Side-chain variants of a nanobody against mitochondrial peptidyl-prolyl cis-trans isomerase C

Target, mitochondrial peptidyl-prolyl cis-trans isomerase C: MFKRSIIQQSRLFSNSASRLGKKVFFDPAVNGTKIGRIEFELYDNVVPKTAENFRALCTGEKGWGYKGVPFHRIIPDFMIQGGDTDLTNGFGGKSIYGSKFADENFVKKHDKAGLLSMANAGPNTNGSQFFITTVPCPWLDGKHVVFGEVTKGMDIVKAIESYGTASGKPRAEIVIEEAGEL

Starting binder, a 124-residue nanobody (VHH): QVQLQESGGGLVQAGGSLRLSCTTSGFTFSINPMSWFRQAPGEEREFVGAINLISDDTDYADSVKGRFTISRDNAKNTFYLQMNSLKTEDTAVYYCAKVLGISPSTRGDDETYWGQGTQVTVSS

Co-folded model of the target and the binder:
């Protein structure tokens, strides 16, 4: 009786410590040469709808997704941005739910490098575009939905960042050659 | 809180030079790039150039490359646009801007702080 009570209470706290989100990856290439893997954990317990959109676009299971899509806007000491599945230039991209979907919540903040967050064109305009922070970005809090983080390959993110410019136009073609779920 | 004020505009003959200044205050996000934009009458605002505040790396629109130079004064919170070999096509209101946004476009959005602008008029 007492032993089973302790075990159940341990499982509750263990679940909070072992509540790992779904895992996805990119294998980016610079000018056609793969540079390694970036792995992400998604906050699907905090933002399940936003996380599911990204996961499904990583696998391509809806018939389109991030495979072959460039990082089209890279600003050193800020972020790397990609995920325009339509036009590849920053003016397109649609979600698995339709052209746009609502800001799910702003519970997670842009408080460190390596965070996944949704790009948008104002309130409730999430599509497929995302960015990965390379520094804390607190001015974006309450405006962009944070939905995951880099768990491996931050060195790959930094390598991509190094091809950026002050305007954001990359110096090389940087493409997600493979994406998927782990 | 962030305020941007341009100065140094005016009337100049084609082939001439001007230096615009952008003085900043209330800055809490010093790492984001500073940019220059311009807008001619009846046209959309267009990107001119930007400077990275960590590396001092600069980037320019093709229409101004080799003629315009962005710089800063570390001590004065001031950014400059040196415009040389001016053409009548450079006639516009020039804005400095702090672009913080993740908008799909680099044309600015509600996450951009804008100055009030300074008129540059290039006569033939």
């Amino acid at each position: 009786m007492f032993k089973r009570s302790i075990i159940q209470q341990s499982r509750l706290f263990s679940n909070s410590a072992s509540r790992l989100g779904k895992k996805v990856f990119f294998d980016p290439a610079v000018n056609g040469t793969k540079i390694g893997r970036i792995e992400f954990e998604l906050y699907d317990n905090v933002v399940p709808k936003t996380a599911e959109n990204f996961r499904a676009l990583c696998t391509g299971e809806k018939g389109w997704g991030y495979k072959g899509v460039p990082f089209h806007r890279i600003i050193p000491d800020f972020m790397i941005q990609g995920g325009d599945t339509d036009l590849t230039n920053g003016f397109g991209g649609k979600s698995i739910y339709g052209s746009k979907f609502a800001d799910e919540n702003f519970v997670k903040k842009h408080d460190k490098a390596g965070l996944l967050s949704m790009a948008n064109a104002g309130p409730n305009t999430n599509g497929s575009q995302f960015f990965i922070t390379t520094v804390p970005c607190p001015w974006l809090d309450g405006k962009h939905v944070v939905f995951g983080e880099v768990t491996k390959g931050m060195d790959i993110v930094k390598a991509i960042e190094s091809y950026g410019t002050a305007s954001g136009k990359p110096r090389a073609e940087i493409v997600i050659e493979e994406a998927g779920e782990l | 809180q962030v305020q941007l004020q341009e100065s140094g505009g005016g009337l100049v003959q084609a082939g001439g030079s001007l230096r615009l200044s952008c003085t900043t205050s209330g800055f809490t996000f010093s790492i984001n790039p500073m940019s220059w934009f311009r807008q001619a009458p009846g046209e959309e605002r267009e990107f001119v150039g930007a400077i990275n505040l960590i590396s001092d790396d600069t980037d320019y629109a093709d229409s101004v490359k080799g003629r315009f130079t962005i710089s800063r004064d570390n001590a004065k919170n001031t950014f400059y646009l040196q415009m040389n070999s001016l053409k009548t096509e450079d006639t516009a209101v020039y804005y400095c801007a702090k672009v913080l946004g993740i908008s799909p476009s680099t044309r600015g959005d509600d996450e951009t702080y804008w100055g009030q602008g300074t008129q540059v008029t290039v006569s033939s």

Numbering runs sequentially along each chain and follows no antibody scheme. The site includes a largely hydrophobic pocket formed by target Phe78, Met79, Ala119, Phe131, Leu140 and His144. The binder's CDR3 loop reaches into this pocket and also meets target Arg73 and Trp139. CDR1 lies against target Ile75, Val135 and Trp139, while CDR2 contacts target Pro76, Asp77, Ala166, Ser167 and Arg171.

All structures and outcomes described here are computed predictions, and none has been measured. Each variant is made from and compared with the parent, meaning the best design up to that point. All edits are in the binder.

(1) The variant p.Asn32Gly + p.Ile102Glu alters two loops. In the parent, CDR1 Asn32 rests against target Trp139, and CDR3 Ile102 occupies the hydrophobic pocket. The variant is predicted to bind worse, and no reliable complex emerges. Burying a carboxylate among nonpolar side chains is a plausible cost, but this comparison cannot separate the effects of the two edits.

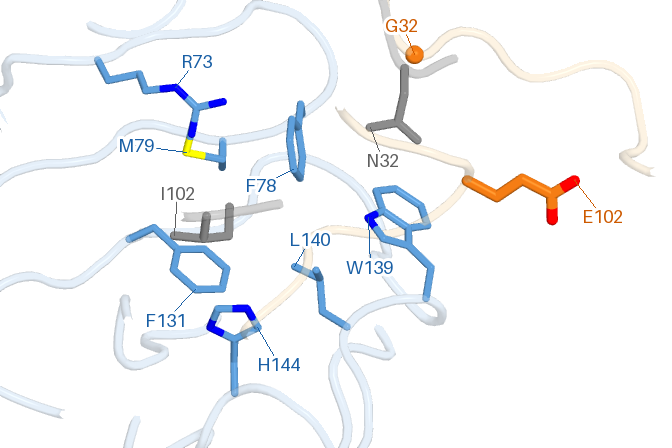
Edits p.Asn32Gly + p.Ile102Glu are laid onto the parent's pose, with old side chains in gray, new ones in orange and target residues, including Phe78, Phe131 and Trp139, in blue. Throughout, dashed lines are the polar contacts of just the one model drawn; the text goes by what most predictions agree on, which may be fewer bonds.

(2) The edit p.Asn52Phe replaces a CDR2 amide that hydrogen-bonds to the backbone of target Pro76. The result is inferior by the score, and the binder's placement is uncertain. A phenyl ring cannot supply that hydrogen bond, and it may also be too bulky to sit so near the target's main chain.

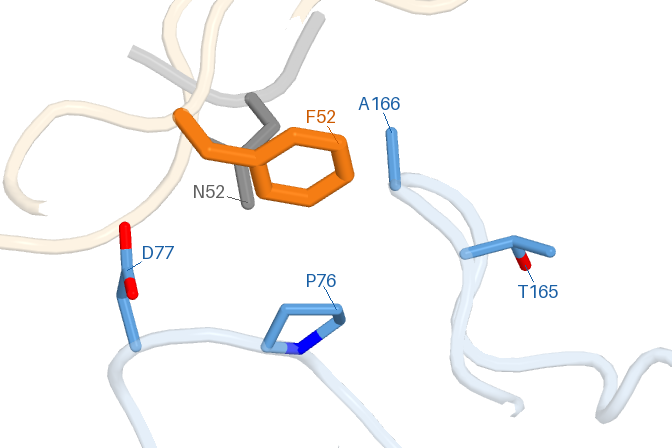
Edit p.Asn52Phe is shown with target Pro76, Asp77, Thr165 and Ala166.

(3) In p.Leu100Tyr, an aromatic residue replaces the CDR3 leucine that lies against target Trp139 and hydrogen-bonds to it through the binder's backbone. Predicted binding is worse, with no dependable geometry from which to read new contacts. Tyrosine has the same backbone groups, so the likely problem is the fit of its larger, more polar side chain.

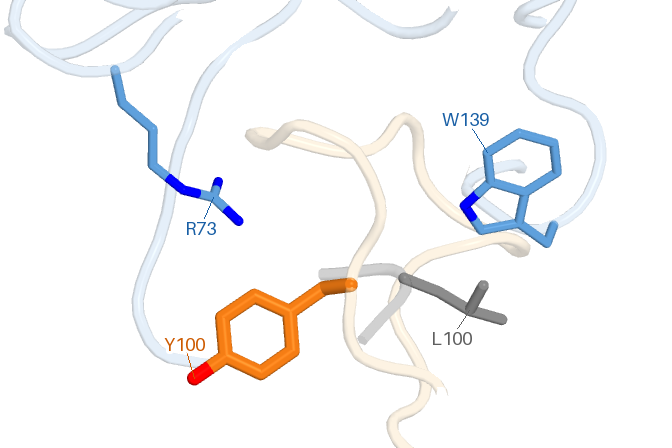
Edit p.Leu100Tyr is overlaid on the parent's pose beside target Arg73 and Trp139.

(4) The edit p.Ile102Gly removes the CDR3 side chain that contacts target Phe78, Met79, Phe131 and the rest of the pocket. This variant is inferior by the score and has no well-defined bound arrangement. Glycine presumably leaves the pocket empty and loosens the loop. A need for nonpolar bulk here would also fit the glutamate result in variant 1.

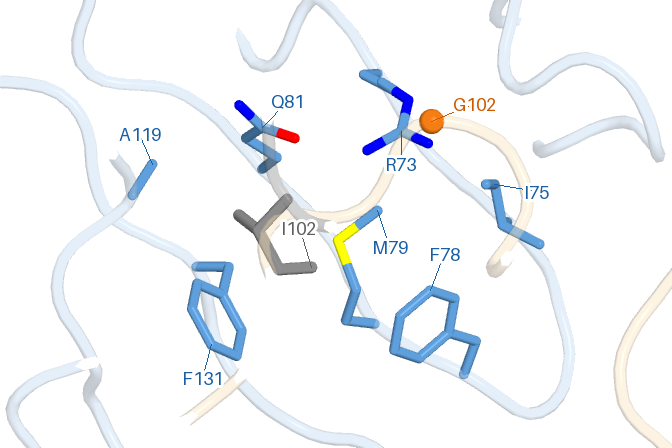
Edit p.Ile102Gly is placed on the parent's pose among target Phe78, Met79, Ala119 and Phe131.

(5) The edit p.Asp57Tyr changes a CDR2 aspartate that forms a salt bridge with target Arg171. The variant is predicted to bind worse, and its orientation on the target is unresolved. Loss of the charge pair is a reasonable explanation, since tyrosine adds surface area but is neutral.

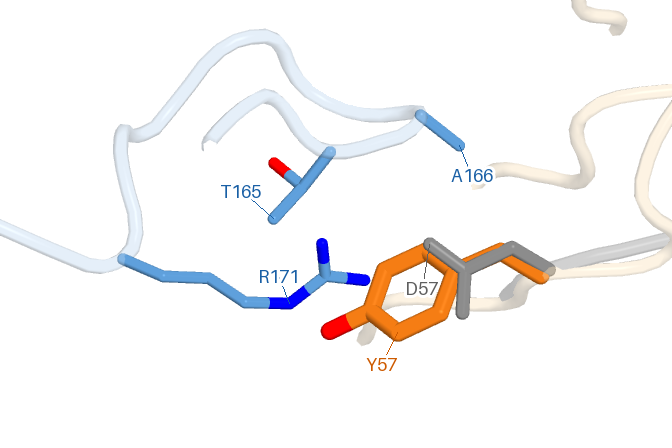
Edit p.Asp57Tyr is superimposed on the parent's pose near target Thr165, Ala166 and Arg171.

(6) With p.Pro33Phe, a large aromatic side chain replaces the CDR1 proline that sits against target Ile75. The variant is inferior to the parent by the score and yields no trustworthy complex. Phenylalanine may crowd this spot, and it also lacks the backbone restraint of the proline ring.

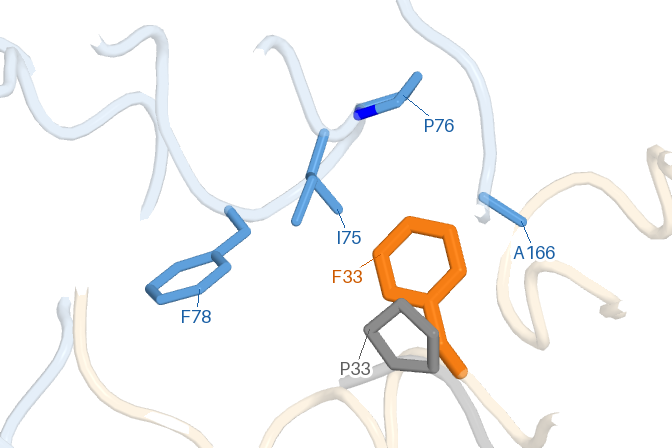
Edit p.Pro33Phe appears with target Ile75, Pro76, Phe78 and Ala166.

(7) The edit p.Leu100Gln exchanges the CDR3 leucine on target Trp139 for a polar residue of similar size. Binding is predicted to be worse, and the glutamine's contacts cannot be assigned. Taken with the tyrosine variant, this suggests that the target's indole ring is better matched here by a compact aliphatic partner.

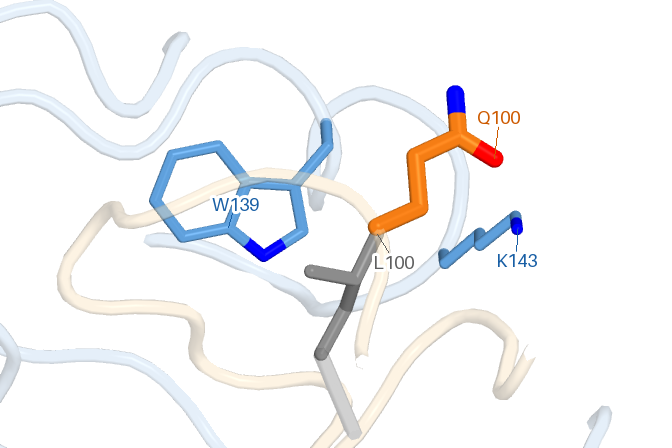
Edit p.Leu100Gln is laid onto the parent's pose with target Trp139 and Lys143.

(8) In the parent, CDR2 Asp59 both touches target Ser167 and hydrogen-bonds to it; p.Asp59Gln lengthens this side chain and removes its charge. The variant is far inferior by the score, with no credible placement on the target. Glutamine can still form hydrogen bonds, so the position probably depends on something more specific, such as the charge or geometry of the carboxylate.

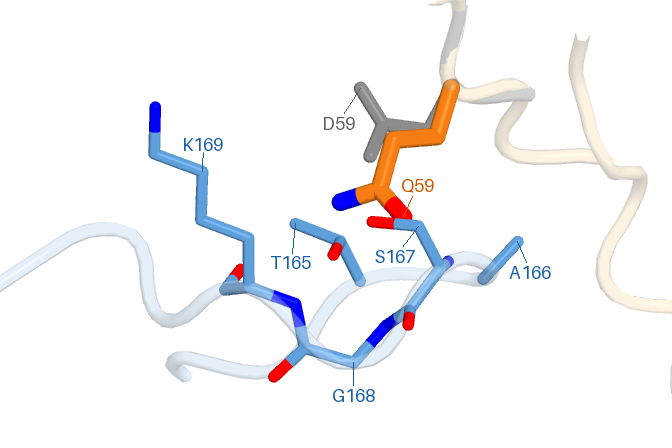
Edit p.Asp59Gln is overlaid on the parent's pose along target Thr165 to Lys169.

(9) The edit p.Ser103Asn enlarges a CDR3 residue that only grazes target Gln81 and Asn120. The variant is predicted to bind worse, and its bound geometry is uncertain. Such marginal contacts do not explain the result. A small residue may help shape the loop next to binder Ile102.

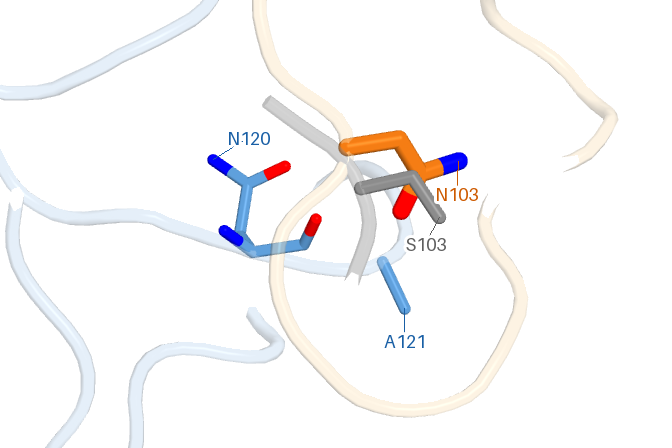
Edit p.Ser103Asn is drawn beside target Asn120 and Ala121.

(10) The edit p.Asp57Arg reverses the charge of the CDR2 residue paired with target Arg171. It is inferior by the score, so the starting design remains the parent. No reliable complex is available, but two nearby arginines would be expected to repel. Both this variant and the tyrosine variant are consistent with a preference for an acid here.

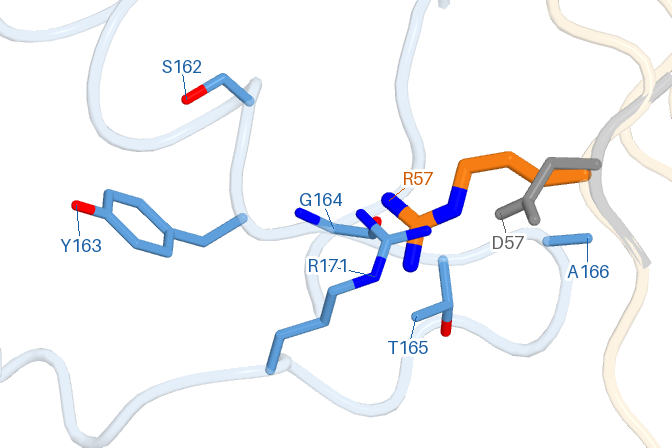
Edit p.Asp57Arg is placed on the parent's pose near target Tyr163, Thr165 and Arg171.

(11) In p.Ile54Arg, a basic residue replaces the CDR2 isoleucine that lies against target Asp77. The variant is predicted to bind better and becomes the parent. Binder Arg54 keeps the contact with target Asp77, while binder Asn32 no longer rests on target Trp139. A positive side chain probably suits the acidic neighbour better than a hydrocarbon does, although no salt bridge is modelled.

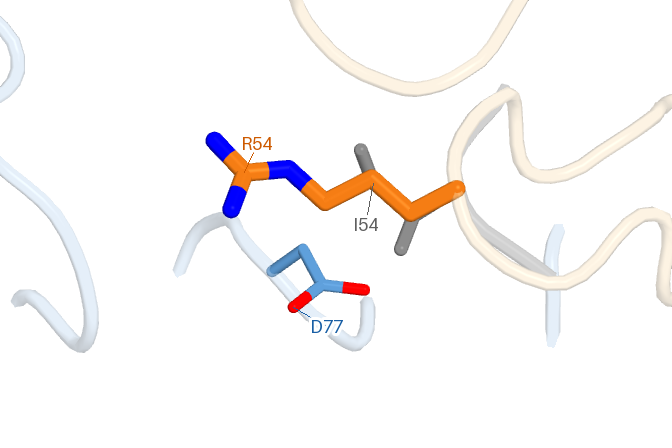
Edit p.Ile54Arg is shown next to target Asp77.

(12) The edit p.Asn32Phe, made in the Arg54 parent, enlarges a CDR1 residue that now only brushes target Ile75, Pro76, Asp77 and Phe78. Predicted binding is far worse, and the binder cannot be placed with confidence. There may be too little room for a rigid ring between the loop and this stretch of the target.

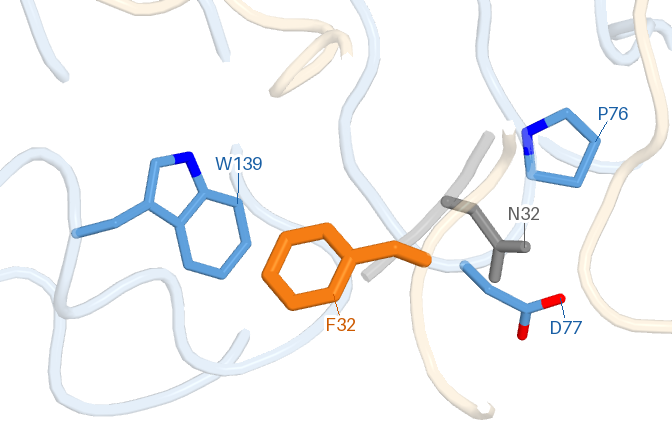
Edit p.Asn32Phe is superimposed on the parent's pose with target Pro76, Asp77 and Trp139.

(13) The edit p.Asn32Gly removes the same side chain, with its faint contacts to target Ile75 through Phe78. The variant is superior by the score, and the edit is carried forward. Binder Gly32 makes only glancing contact with target Asp77, so the gain may come from reduced crowding or greater backbone freedom. This points to p.Ile102Glu as the likely liability in variant 1, although that variant has a different parent.

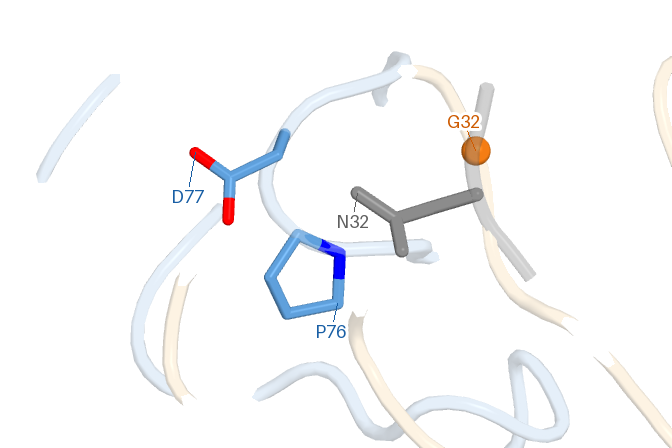
Edit p.Asn32Gly appears beside target Pro76 and Asp77.

(14) The variant p.Arg107Trp + p.Asp110Asn removes a positive and a negative charge from CDR3. Binder Arg107 has no persistent contact with the target, and binder Asp110 just reaches target Lys143. The variant is predicted to bind better, and both edits pass into the parent. Trp107 likewise finds no lasting partner, and Asn110 remains at the fringe of target Lys143. The contacts do not explain the gain, and neither edit can be credited alone.

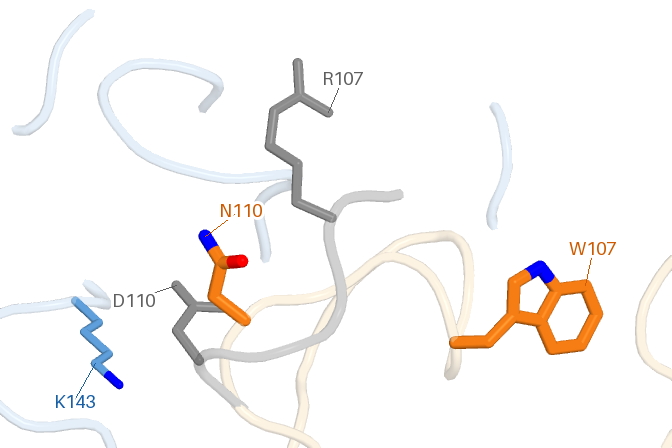
Edits p.Arg107Trp + p.Asp110Asn are shown with target Lys143.

(15) The edit p.Pro33Ala trims the CDR1 proline, which in this parent contacts target Ile75 and Ala166. The result is far inferior by the score. Binder Ala33 still meets target Ala166 but loses Ile75. Elsewhere, binder Asn52 loses a hydrogen bond to target Asp77, and binder Glu111 loses its contact with target Leu140. As phenylalanine is also disfavored, proline probably supplies both a close fit and a loop shape that supports other contacts.

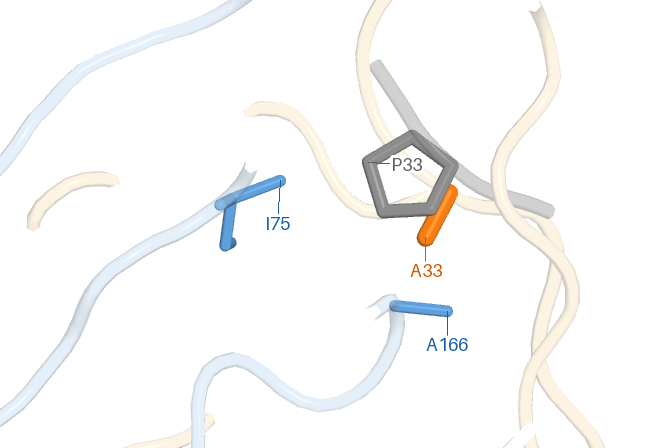
Edit p.Pro33Ala is drawn with target Ile75 and Ala166.

(16) In p.Ile51Met, a flexible hydrophobic residue replaces a branched one in CDR2 that scarcely meets target Ala166. The variant is about equal by the score, and the parent is retained. Binder Met51 has the same marginal contact, suggesting that either side chain serves at a position so little involved in the interface.

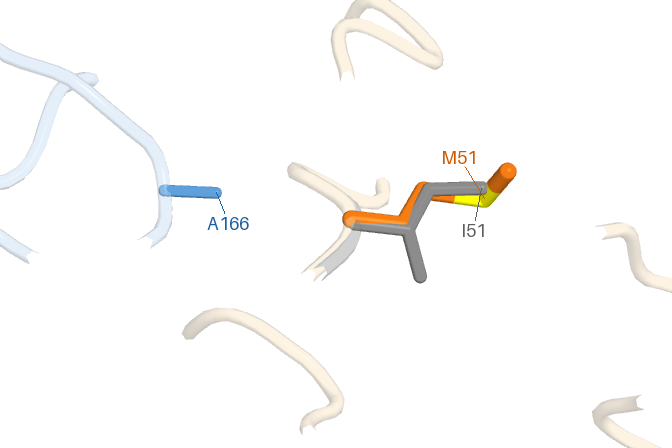
Edit p.Ile51Met is shown near target Ala166.

(17) The edit p.Asp59Asn substitutes a neutral amide of similar shape for the CDR2 aspartate, which now lies against target Thr165 and Ser167 and hydrogen-bonds to the latter. The variant is predicted to bind far worse. Binder Asn59 keeps both interactions with target Ser167 and adds a hydrogen bond to its backbone, but loses the contact with target Thr165. The extra bond does not compensate. Because glutamine fares similarly, the negative charge is probably important, although no salt bridge is modelled for it.

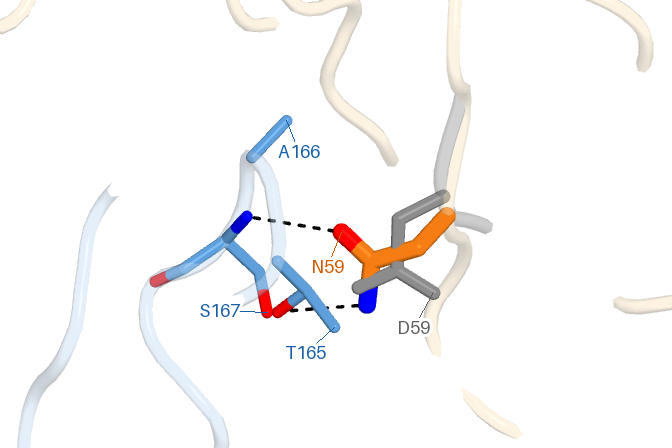
Edit p.Asp59Asn appears with target Thr165, Ala166 and Ser167.

The best design overall is variant 14, which carries p.Asn32Gly + p.Ile54Arg + p.Arg107Trp + p.Asp110Asn. It is far superior to the starting design by the score, and its interface is predicted with confidence.

Final binder sequence: QVQLQESGGGLVQAGGSLRLSCTTSGFTFSIGPMSWFRQAPGEEREFVGAINLRSDDTDYADSVKGRFTISRDNAKNTFYLQMNSLKTEDTAVYYCAKVLGISPSTWGDNETYWGQGTQVTVSS

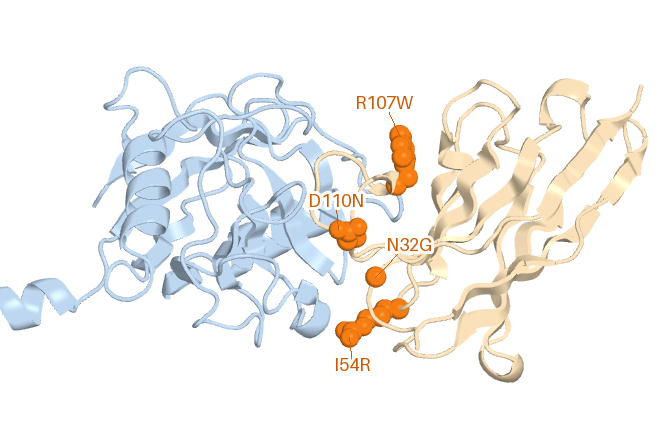
The whole final complex is shown with the target in pale blue, the binder in pale orange and the side chains that differ from the start as orange spheres.

The predictions favor a binder whose CDR3 presents aliphatic side chains to the target's hydrophobic surface, with Ile102 in the pocket and Leu100 against target Trp139. Around these, the backbone of binder Gly101 hydrogen-bonds to target Arg73, binder Pro104 rests on target Phe91 and Ala121, and binder Glu111 hydrogen-bonds to target His144, though no variant tests these supporting positions.

In the other loops, the predictions favor a compact, rigid Pro33 against target Ile75, a hydrogen-bonding Asn52 at target Pro76 and Asp77, a basic residue at position 54 beside target Asp77, and an acidic Asp59 at target Ser167. Small residues are preferred at binder positions 32 and 103. Binder Asp57 is favored over tyrosine and arginine, although its starting salt bridge is not among the final contacts. Binder Trp107 and Asn110 are supported only as a pair, and position 51 tolerates methionine.

The predictions disfavor emptying the pocket or, probably, placing a charge in it, and they disfavor the aromatic replacements tried at binder positions 32, 33, 52, 57 and 100. The largest predicted losses come from putting a bulky ring at position 32, reducing Pro33 to alanine, and exchanging the Asp59 carboxylate for an amide.